Mutating a minibinder against a cytochrome b5 domain protein

A tryptophan, accompanied by tyrosines, phenylalanines and charged side chains, marks this site on a cytochrome b5 heme-binding domain-containing protein from seed plants. All structures here are computed models, and the binding outcomes are predictions drawn from them, not measurements.

Target sequence: MSGEDEEDETYAEETEEDETKKDEQAEQPAEEPLPDKEMTLEELKEFDGSDPSKPIYLAIKGRVYDVTVGKDFYEPGGPYHLFAGKDCSRALAKVSKIESDIVGNLDGLDERALGVLGEWEKRYKARYPLVARLV

Starting binder, 94 residues: NRKKEEEERERIKKELKKIFELIEKNPEEGEKELEKLAEENSSERILSLILSKAEQEPRVSLRLLRKLFKMAGFPRPFYLLAVQDLEAARRAAQ

Here is the predicted structure of the unmutated complex.
């Protein structure tokens, strides 16, 4: 019953514990106020990278981020293109690429999943411009 | 410009393919070359190319993959998502 503990646990153990503290210290930017610009999910879909003349957007917890500088991941053919133009909140909280999880609904998620979502959110805030609030 | 960026991406793809062939024959040397490629180029781009072919190229060690994610500044859960993809690809190749 314990034959399933090999690779993921090994990786985690190679990552010494003090990385968590270092990450915390290095990655806590001040929160930005919500922008005045509003965007619907329907409008957001237009920024999925299919039109290379447009930026690529995605949304997390009601905030729309411009992820164009990360286009290697989010453009068509990229490994995370499935998130482009969508509300990724639930999928990121669950660490999931399942299509039905690529929605904004967080109902039923426990504190651990919401904490994971917070980790994603901190990084997106640090790396990508906030361009709209989702309505 | 886009044309120059596309040429650079194709150059990196070709180098990456040679490195994967080297990893298959000599993992230690191949992974050293992969790390060097990521240091000399965009580590984010290298990662995107590795992950785009995960079901076909599951050869990169998890230790090196984690290092590449750290170099690119991705949060830990992004690495965990990629590990799920690579593990699934590895099982499918069996």
């Amino acid at each position: 019953m314990s034959g399933e503990d090999e690779e993921d646990e090994t990786y985690a153990e190679e990552t010494e514990e003090d990385e968590t503290k270092k990450d915390e210290q290095a990655e806590q930017p001040a929160e930005e106020p919500l922008p005045d610009k509003e965007m619907t999910l329907e409008e957001l879909k237009e920024f999925d990278g299919s039109d290379p003349s447009k930026p690529i957007y995605l949304a997390i917890k009601g905030r729309v981020y411009d992820v164009t500088v990360g286009k290697d991941f989010y453009e068509p053919g990229g490994p995370y293109h499935l998130f482009a133009g969508k509300d990724c909140s639930r999928a990121l909280a669950k660490v999931s690429k399942i299509e039905s999880d690529i929605v904004g609904n967080l109902d039923g998620l426990d504190e651990r999943a919401l904490g994971v979502l917070g980790e994603w959110e901190k990084r997106y805030k640090a790396r990508y411009p906030l361009v709209a609030r989702l309505v | 410009n886009r044309k120059k960026e596309e040429e650079e991406r194709e150059r990196i793809k070709k180098e990456l393919k040679k490195i994967f062939e080297l990893i298959e024959k000599n993992p230690e040397e191949g992974e050293k070359e992969l790390e060097k490629l990521a240091e000399e180029n965009s580590s984010e781009r290298i990662l995107s190319l590795i992950l785009s072919k995960a079901e076909q190229e599951p050869r990169v060690s998890l230790r090196l993959l984690r290092k590449l994610f750290k170099m690119a500044g991705f949060p830990r859960p992004f690495y965990l998502l990629a590990v799920q993809d690579l593990e699934a690809a590895r099982r499918a190749a069996q």

At the start, binder helix 3 lies against target D72, F73 and P79, and R9 in binder helix 1 pairs with target D72 and E75. A binder loop passes target R123 and leads into helix 5, which meets target Y80, V95, K97 and W120. Each round makes one mutation in the parent, the best binder so far.

1. Q: Would I regret ordering R76Y? A: Not really; predicted binding is about the same, and the parent stays. This helix 5 arginine only grazes target Y11, A12 and T15, and tyrosine finds no lasting contact, so there seems little to lose.

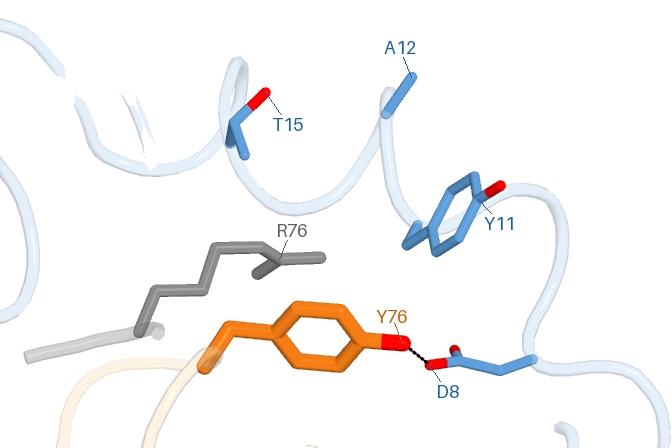
R76Y near target D8, Y11, A12 and T15, with the old side chain gray, the new one orange and target residues blue. These views use one predicted model apiece and draw its polar contacts as dashes; only those that persist from model to model count as bonds in the text.

2. Q: Does Y79V strengthen or weaken the complex? A: It is predicted to weaken it and is dropped. In helix 5, tyrosine rests against target Y11. Valine loses that contact and the binder shifts, plausibly because a short, branched side chain cannot match the ring's reach.

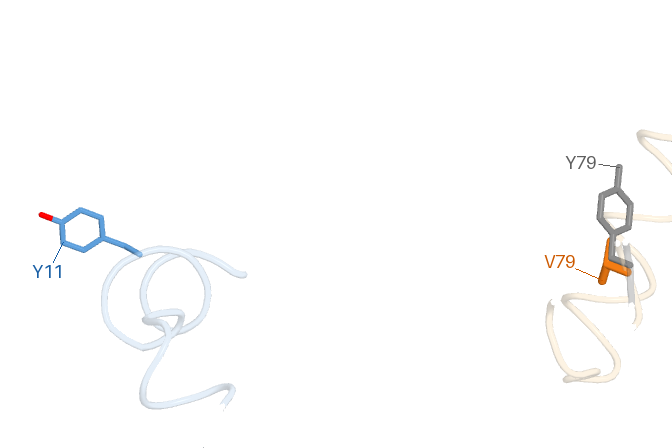
Y79V beside target Y11.

3. Q: Does A72Y affect how the binder binds? A: It seems to: modelled binding weakens, so alanine stays. This helix 4 alanine brushes target R123, while tyrosine makes no stable contact. So small a difference hardly explains the decline, though the ring may be too bulky here.

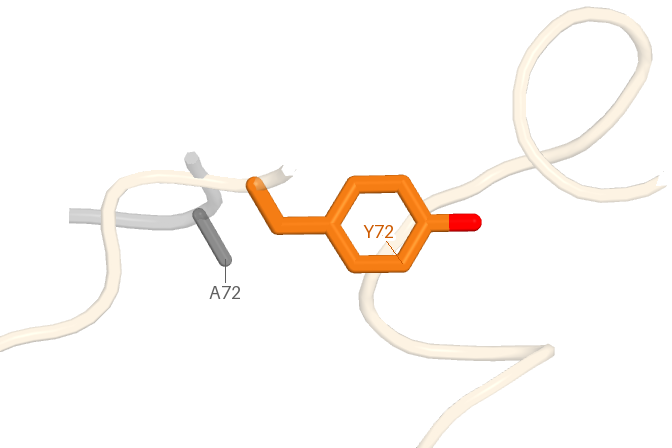
A72Y, with no target residue near enough to be drawn.

4. Q: Compared with the parent, does the F74V version bind better? A: No, computed binding declines, and phenylalanine is retained. Both versions of this loop residue touch target F73, so the contacts offer no clear cause. Valine may simply fill the space less well.

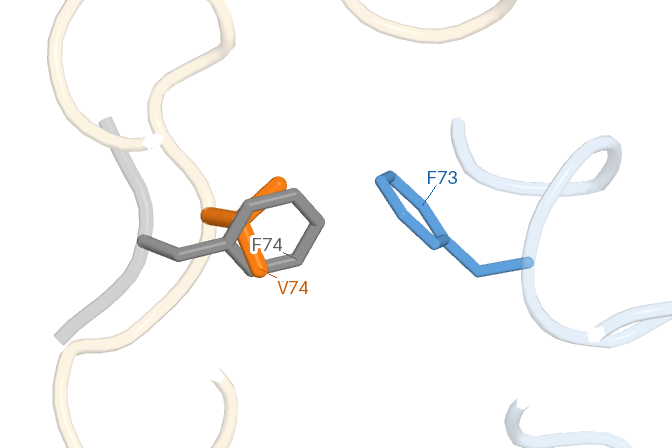
F74V beside target F73.

5. Q: If you tried L51Y, what would you anticipate? A: A decline in predicted binding, so the parent stands. Leucine in helix 3 nestles against target F73 and P79, whereas tyrosine keeps only P79. Its rigid, polar-tipped ring probably fits this nonpolar patch less snugly.

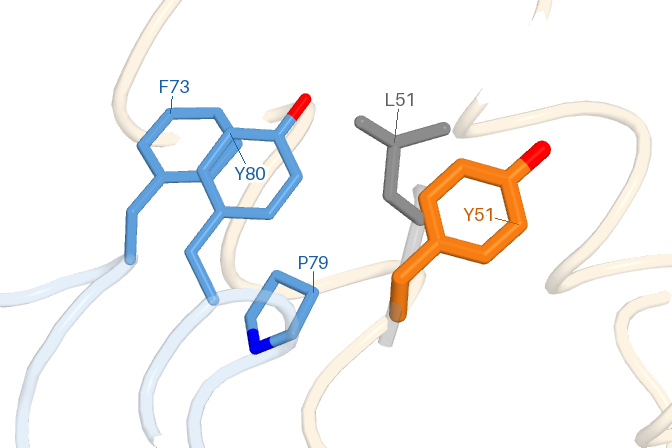
L51Y with target F73, P79 and Y80.

6. Q: Is L81M something I'd regret ordering? A: No, it improves predicted binding and becomes the parent. Leucine in helix 5 contacts target Y80, V95, S96 and K97. Methionine gives up S96, keeps the others and adds target F83 and W120. Its longer, flexible chain appears to reach further among the aromatic rings, which are good partners for sulfur.

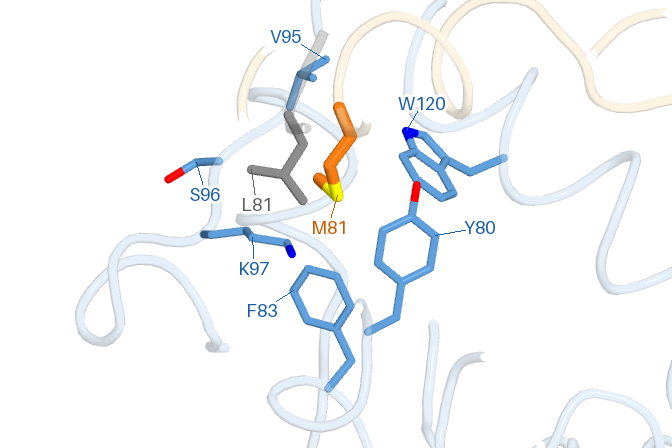
L81M among target Y80, F83, V95, S96, K97 and W120.

7. Q: Does A72Q strengthen or weaken the complex? A: It weakens it greatly in the prediction and is discarded. In the current parent, the alanine backbone hydrogen-bonds to target R123. With glutamine, the binder cannot be placed reliably. Together with A72Y, this suggests that the end of helix 4 needs a small side chain.

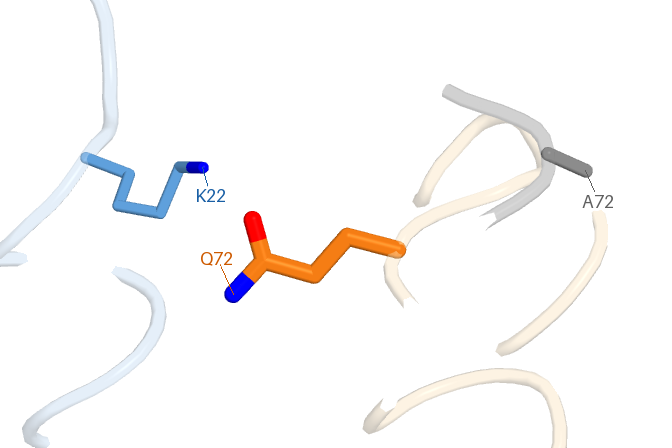
A72Q laid onto the parent's pose, near target K22.

8. Q: Can you tell me whether R2K affects binding? A: It doesn't appear to in the model, and the parent is kept. Either side chain, at the start of helix 1, only skims target P52, and the positive charge is conserved.

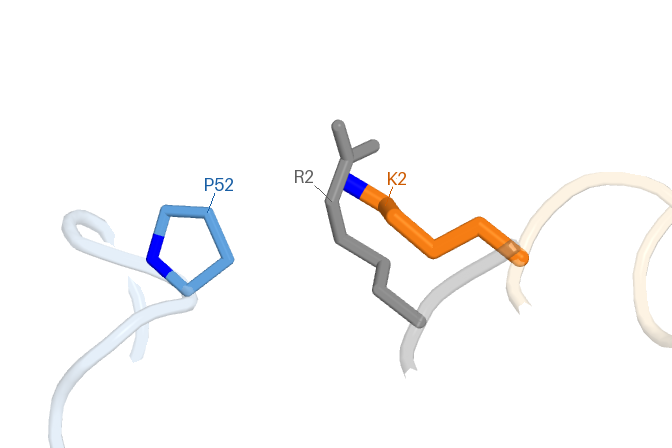
R2K near target P52.

9. Q: Does the E87H version improve on the parent? A: No, predicted binding is on a par, and the mutation is left behind. Neither residue at this helix 5 position holds on to the target. Elsewhere, binder E5 pairs with target K71 and binder R66 and R76 meet target Y11, while binder S52 loses its hydrogen bond to the backbone of target G77.

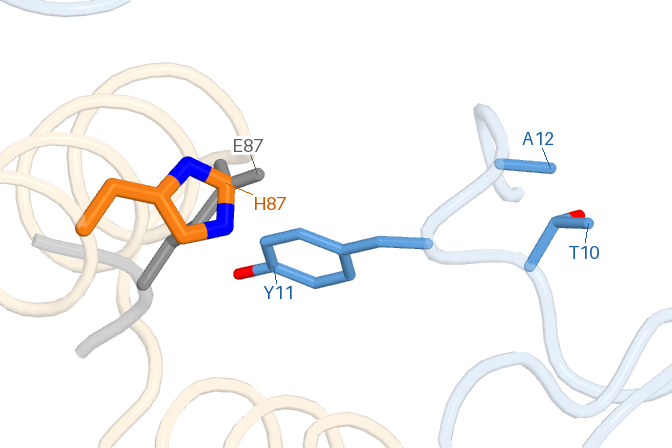
E87H with target T10, Y11 and A12.

10. Q: What outcome would you anticipate from P75R? A: A steep decline in computed binding, so proline stays. This loop proline lies against target R123, and the arginine variant has no trustworthy placement. Losing the ring may loosen the turn into helix 5, and a positive charge beside R123 could add repulsion.

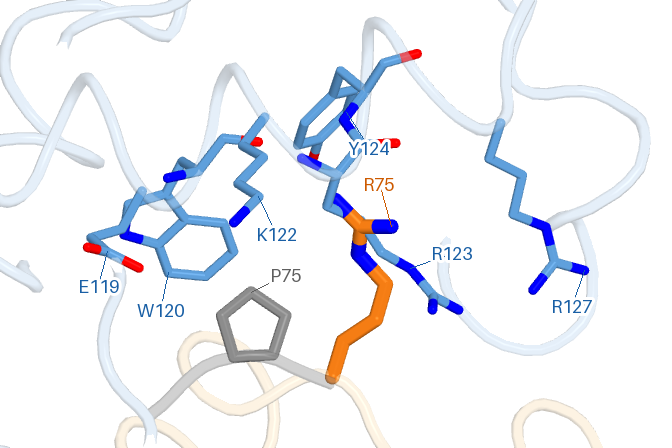
P75R laid onto the parent's pose, with target E119, W120, K122, R123, Y124 and R127.

11. Q: Would I regret ordering L80F? A: Not really; expected binding is unchanged, and the parent remains. Leucine and phenylalanine both just graze target V95 from helix 5, so the larger ring seems to add no useful packing.

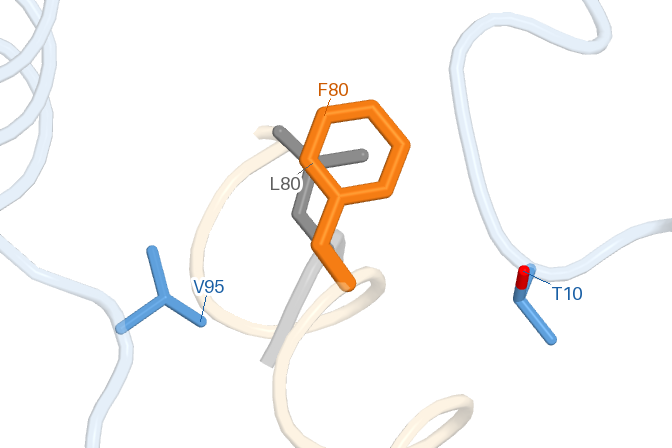
L80F near target T10 and V95.

12. Q: Does P77G make the complex stronger or weaker? A: Much weaker, by prediction, and it is rejected. Proline, early in helix 5, presses against target V116, E119 and W120. Glycine only brushes target V95 and W120, the binder moves, and binder L51 leaves target F73. Removing the ring probably costs both nonpolar surface and backbone rigidity.

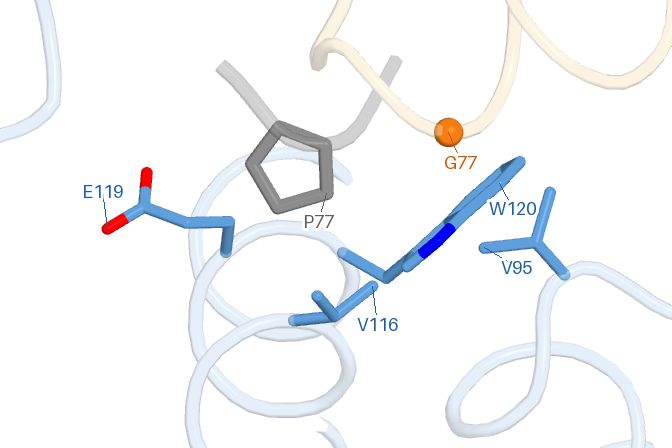
P77G with target V95, V116, E119 and W120.

13. Q: Does L86R affect how the binder binds? A: It seems to: predicted binding improves greatly, making this the new parent. Neither residue at this helix 5 position touches the target consistently, so direct contacts do not explain it. The binder shifts: its R9 gains target K71, its E44 trades packing on target F73 for V69 and R127, and its R45 and S48 lose contacts with target D72. A positive charge might suit this acidic target, or removing the leucine might itself help.

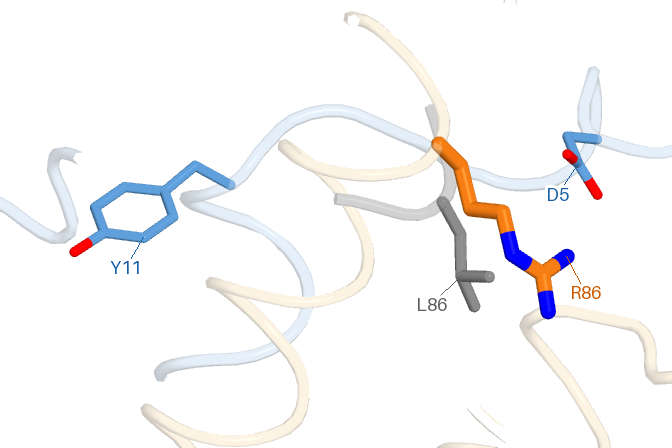
L86R with target D5 and Y11.

14. Q: Set beside the parent, does the E55M version bind better? A: No, modelled binding is comparable, so glutamate stays. From helix 3 it touches target P79, and methionine reaches target Y80 as well. An added contact need not bring a predicted gain.

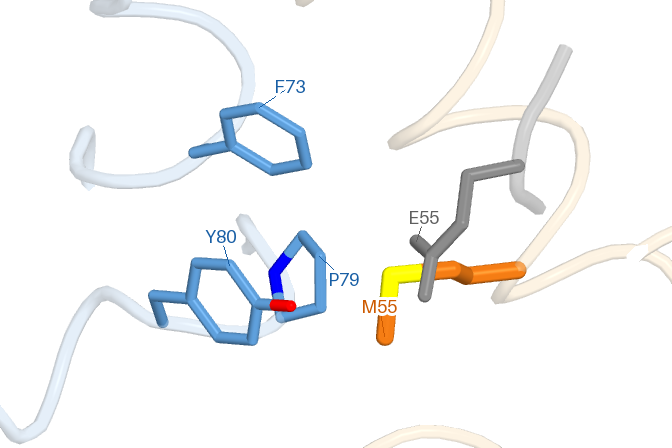
E55M with target F73, P79 and Y80.

15. Q: If you tried R86H, what would you expect? A: An improvement in predicted binding, and it is carried forward. Like arginine, histidine makes no lasting target contact. Elsewhere, binder E6 pairs with target K71, binder A72 bonds to target R123 and binder R76 meets target Y11, while binder F74 and F78 leave target F73. Histidine is mostly neutral, so positive charge cannot account for both gains here. An indirect benefit from a polar residue is possible.

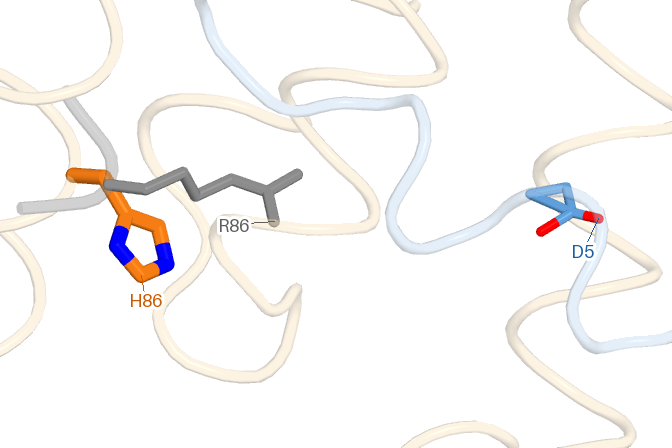
R86H near target D5.

16. Q: Is R63S an order I'd regret? A: Probably; predicted binding gets far worse, and arginine is kept. Neither residue at this helix 4 position has a stable target partner, yet the binder shifts and its E6 and R9 lose their contacts with target K71. The cause is unclear, though arginine may support the binder's fold or attract the acidic target from a distance.

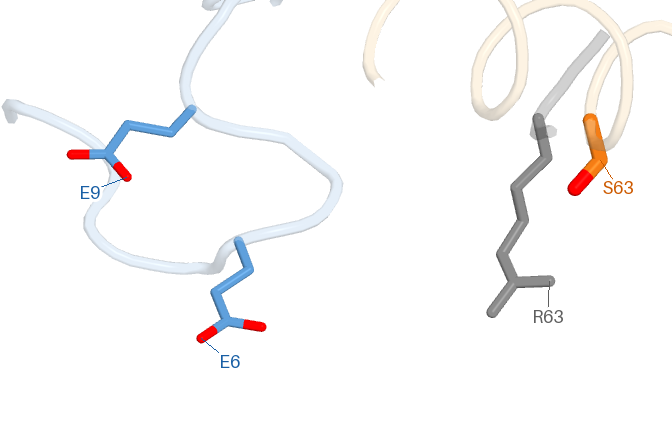
R63S with target E6 and E9.

17. Q: Does P75D strengthen or weaken the complex? A: It sharply weakens the modelled complex and is not adopted. The loop proline now rests on target E119 and R123. Aspartate still touches R123 and forms a salt bridge with it, but sits near the like charge of target E19, and the binder is displaced. Since both charges fare badly here, proline's shape and stiffness are probably what matter.

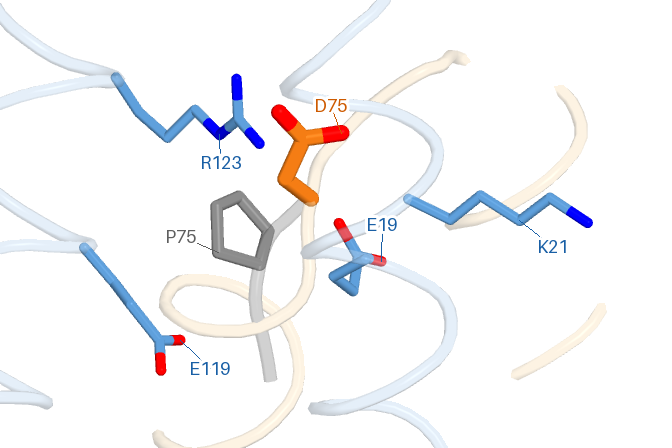
P75D with target E19, K21, E119 and R123.

18. Q: Can you tell me whether F78M affects binding? A: It seems to: computed binding falls a long way, so phenylalanine stays. Both residues contact target Y80, W120 and R123 from helix 5, and methionine adds a backbone hydrogen bond to Y80. However, the binder shifts, losing contacts with target V69 and K71 while gaining others with D72 and F73. The flat ring may set an orientation that a flexible chain cannot hold.

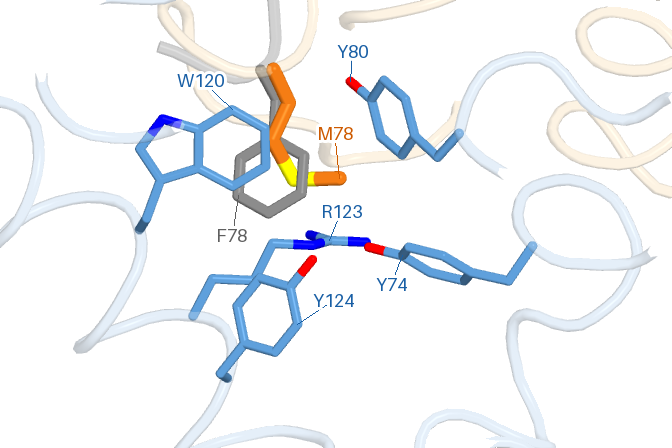
F78M among target Y74, Y80, W120, R123 and Y124.

The best design comes from round 15. It carries L81M and L86H relative to the start and is predicted to bind far better, with a confidently modelled interface.

Final binder: NRKKEEEERERIKKELKKIFELIEKNPEEGEKELEKLAEENSSERILSLILSKAEQEPRVSLRLLRKLFKMAGFPRPFYLMAVQDHEAARRAAQ

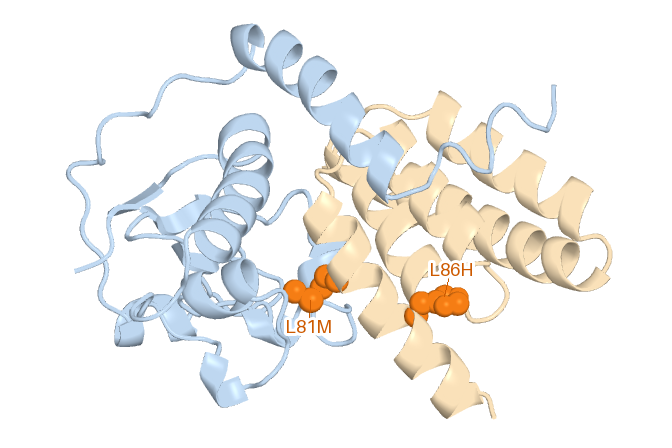
The whole final complex, with the target pale blue, the binder pale orange and side chains that differ from the start as orange spheres.

The predictions favor a closely fitted nonpolar cluster around target W120. On the binder, that means proline at 77, an aromatic ring at 78 and a long, flexible methionine at 81 that also reaches target F83. Beside target R123, they favor a small alanine at binder 72, phenylalanine at 74 and proline at 75, with the backbones of binder A72 and G73 making hydrogen bonds. Binder L51 suits target F73, and tyrosine is preferred to valine at binder 79.

Polar contacts surround this core, although no round tests them directly. Binder E6 pairs with target K71, binder R9 with target D72 and E75, binder E44 with target R123 and R127, and binder D85 with target K97.

The predictions argue against enlarging binder A72, replacing either interface proline or trading away the rings at binder 74, 78 and 79. They also warn against treating positions without contacts as free to change: they favor arginine over serine at binder 63, and histidine, then arginine, over leucine at binder 86.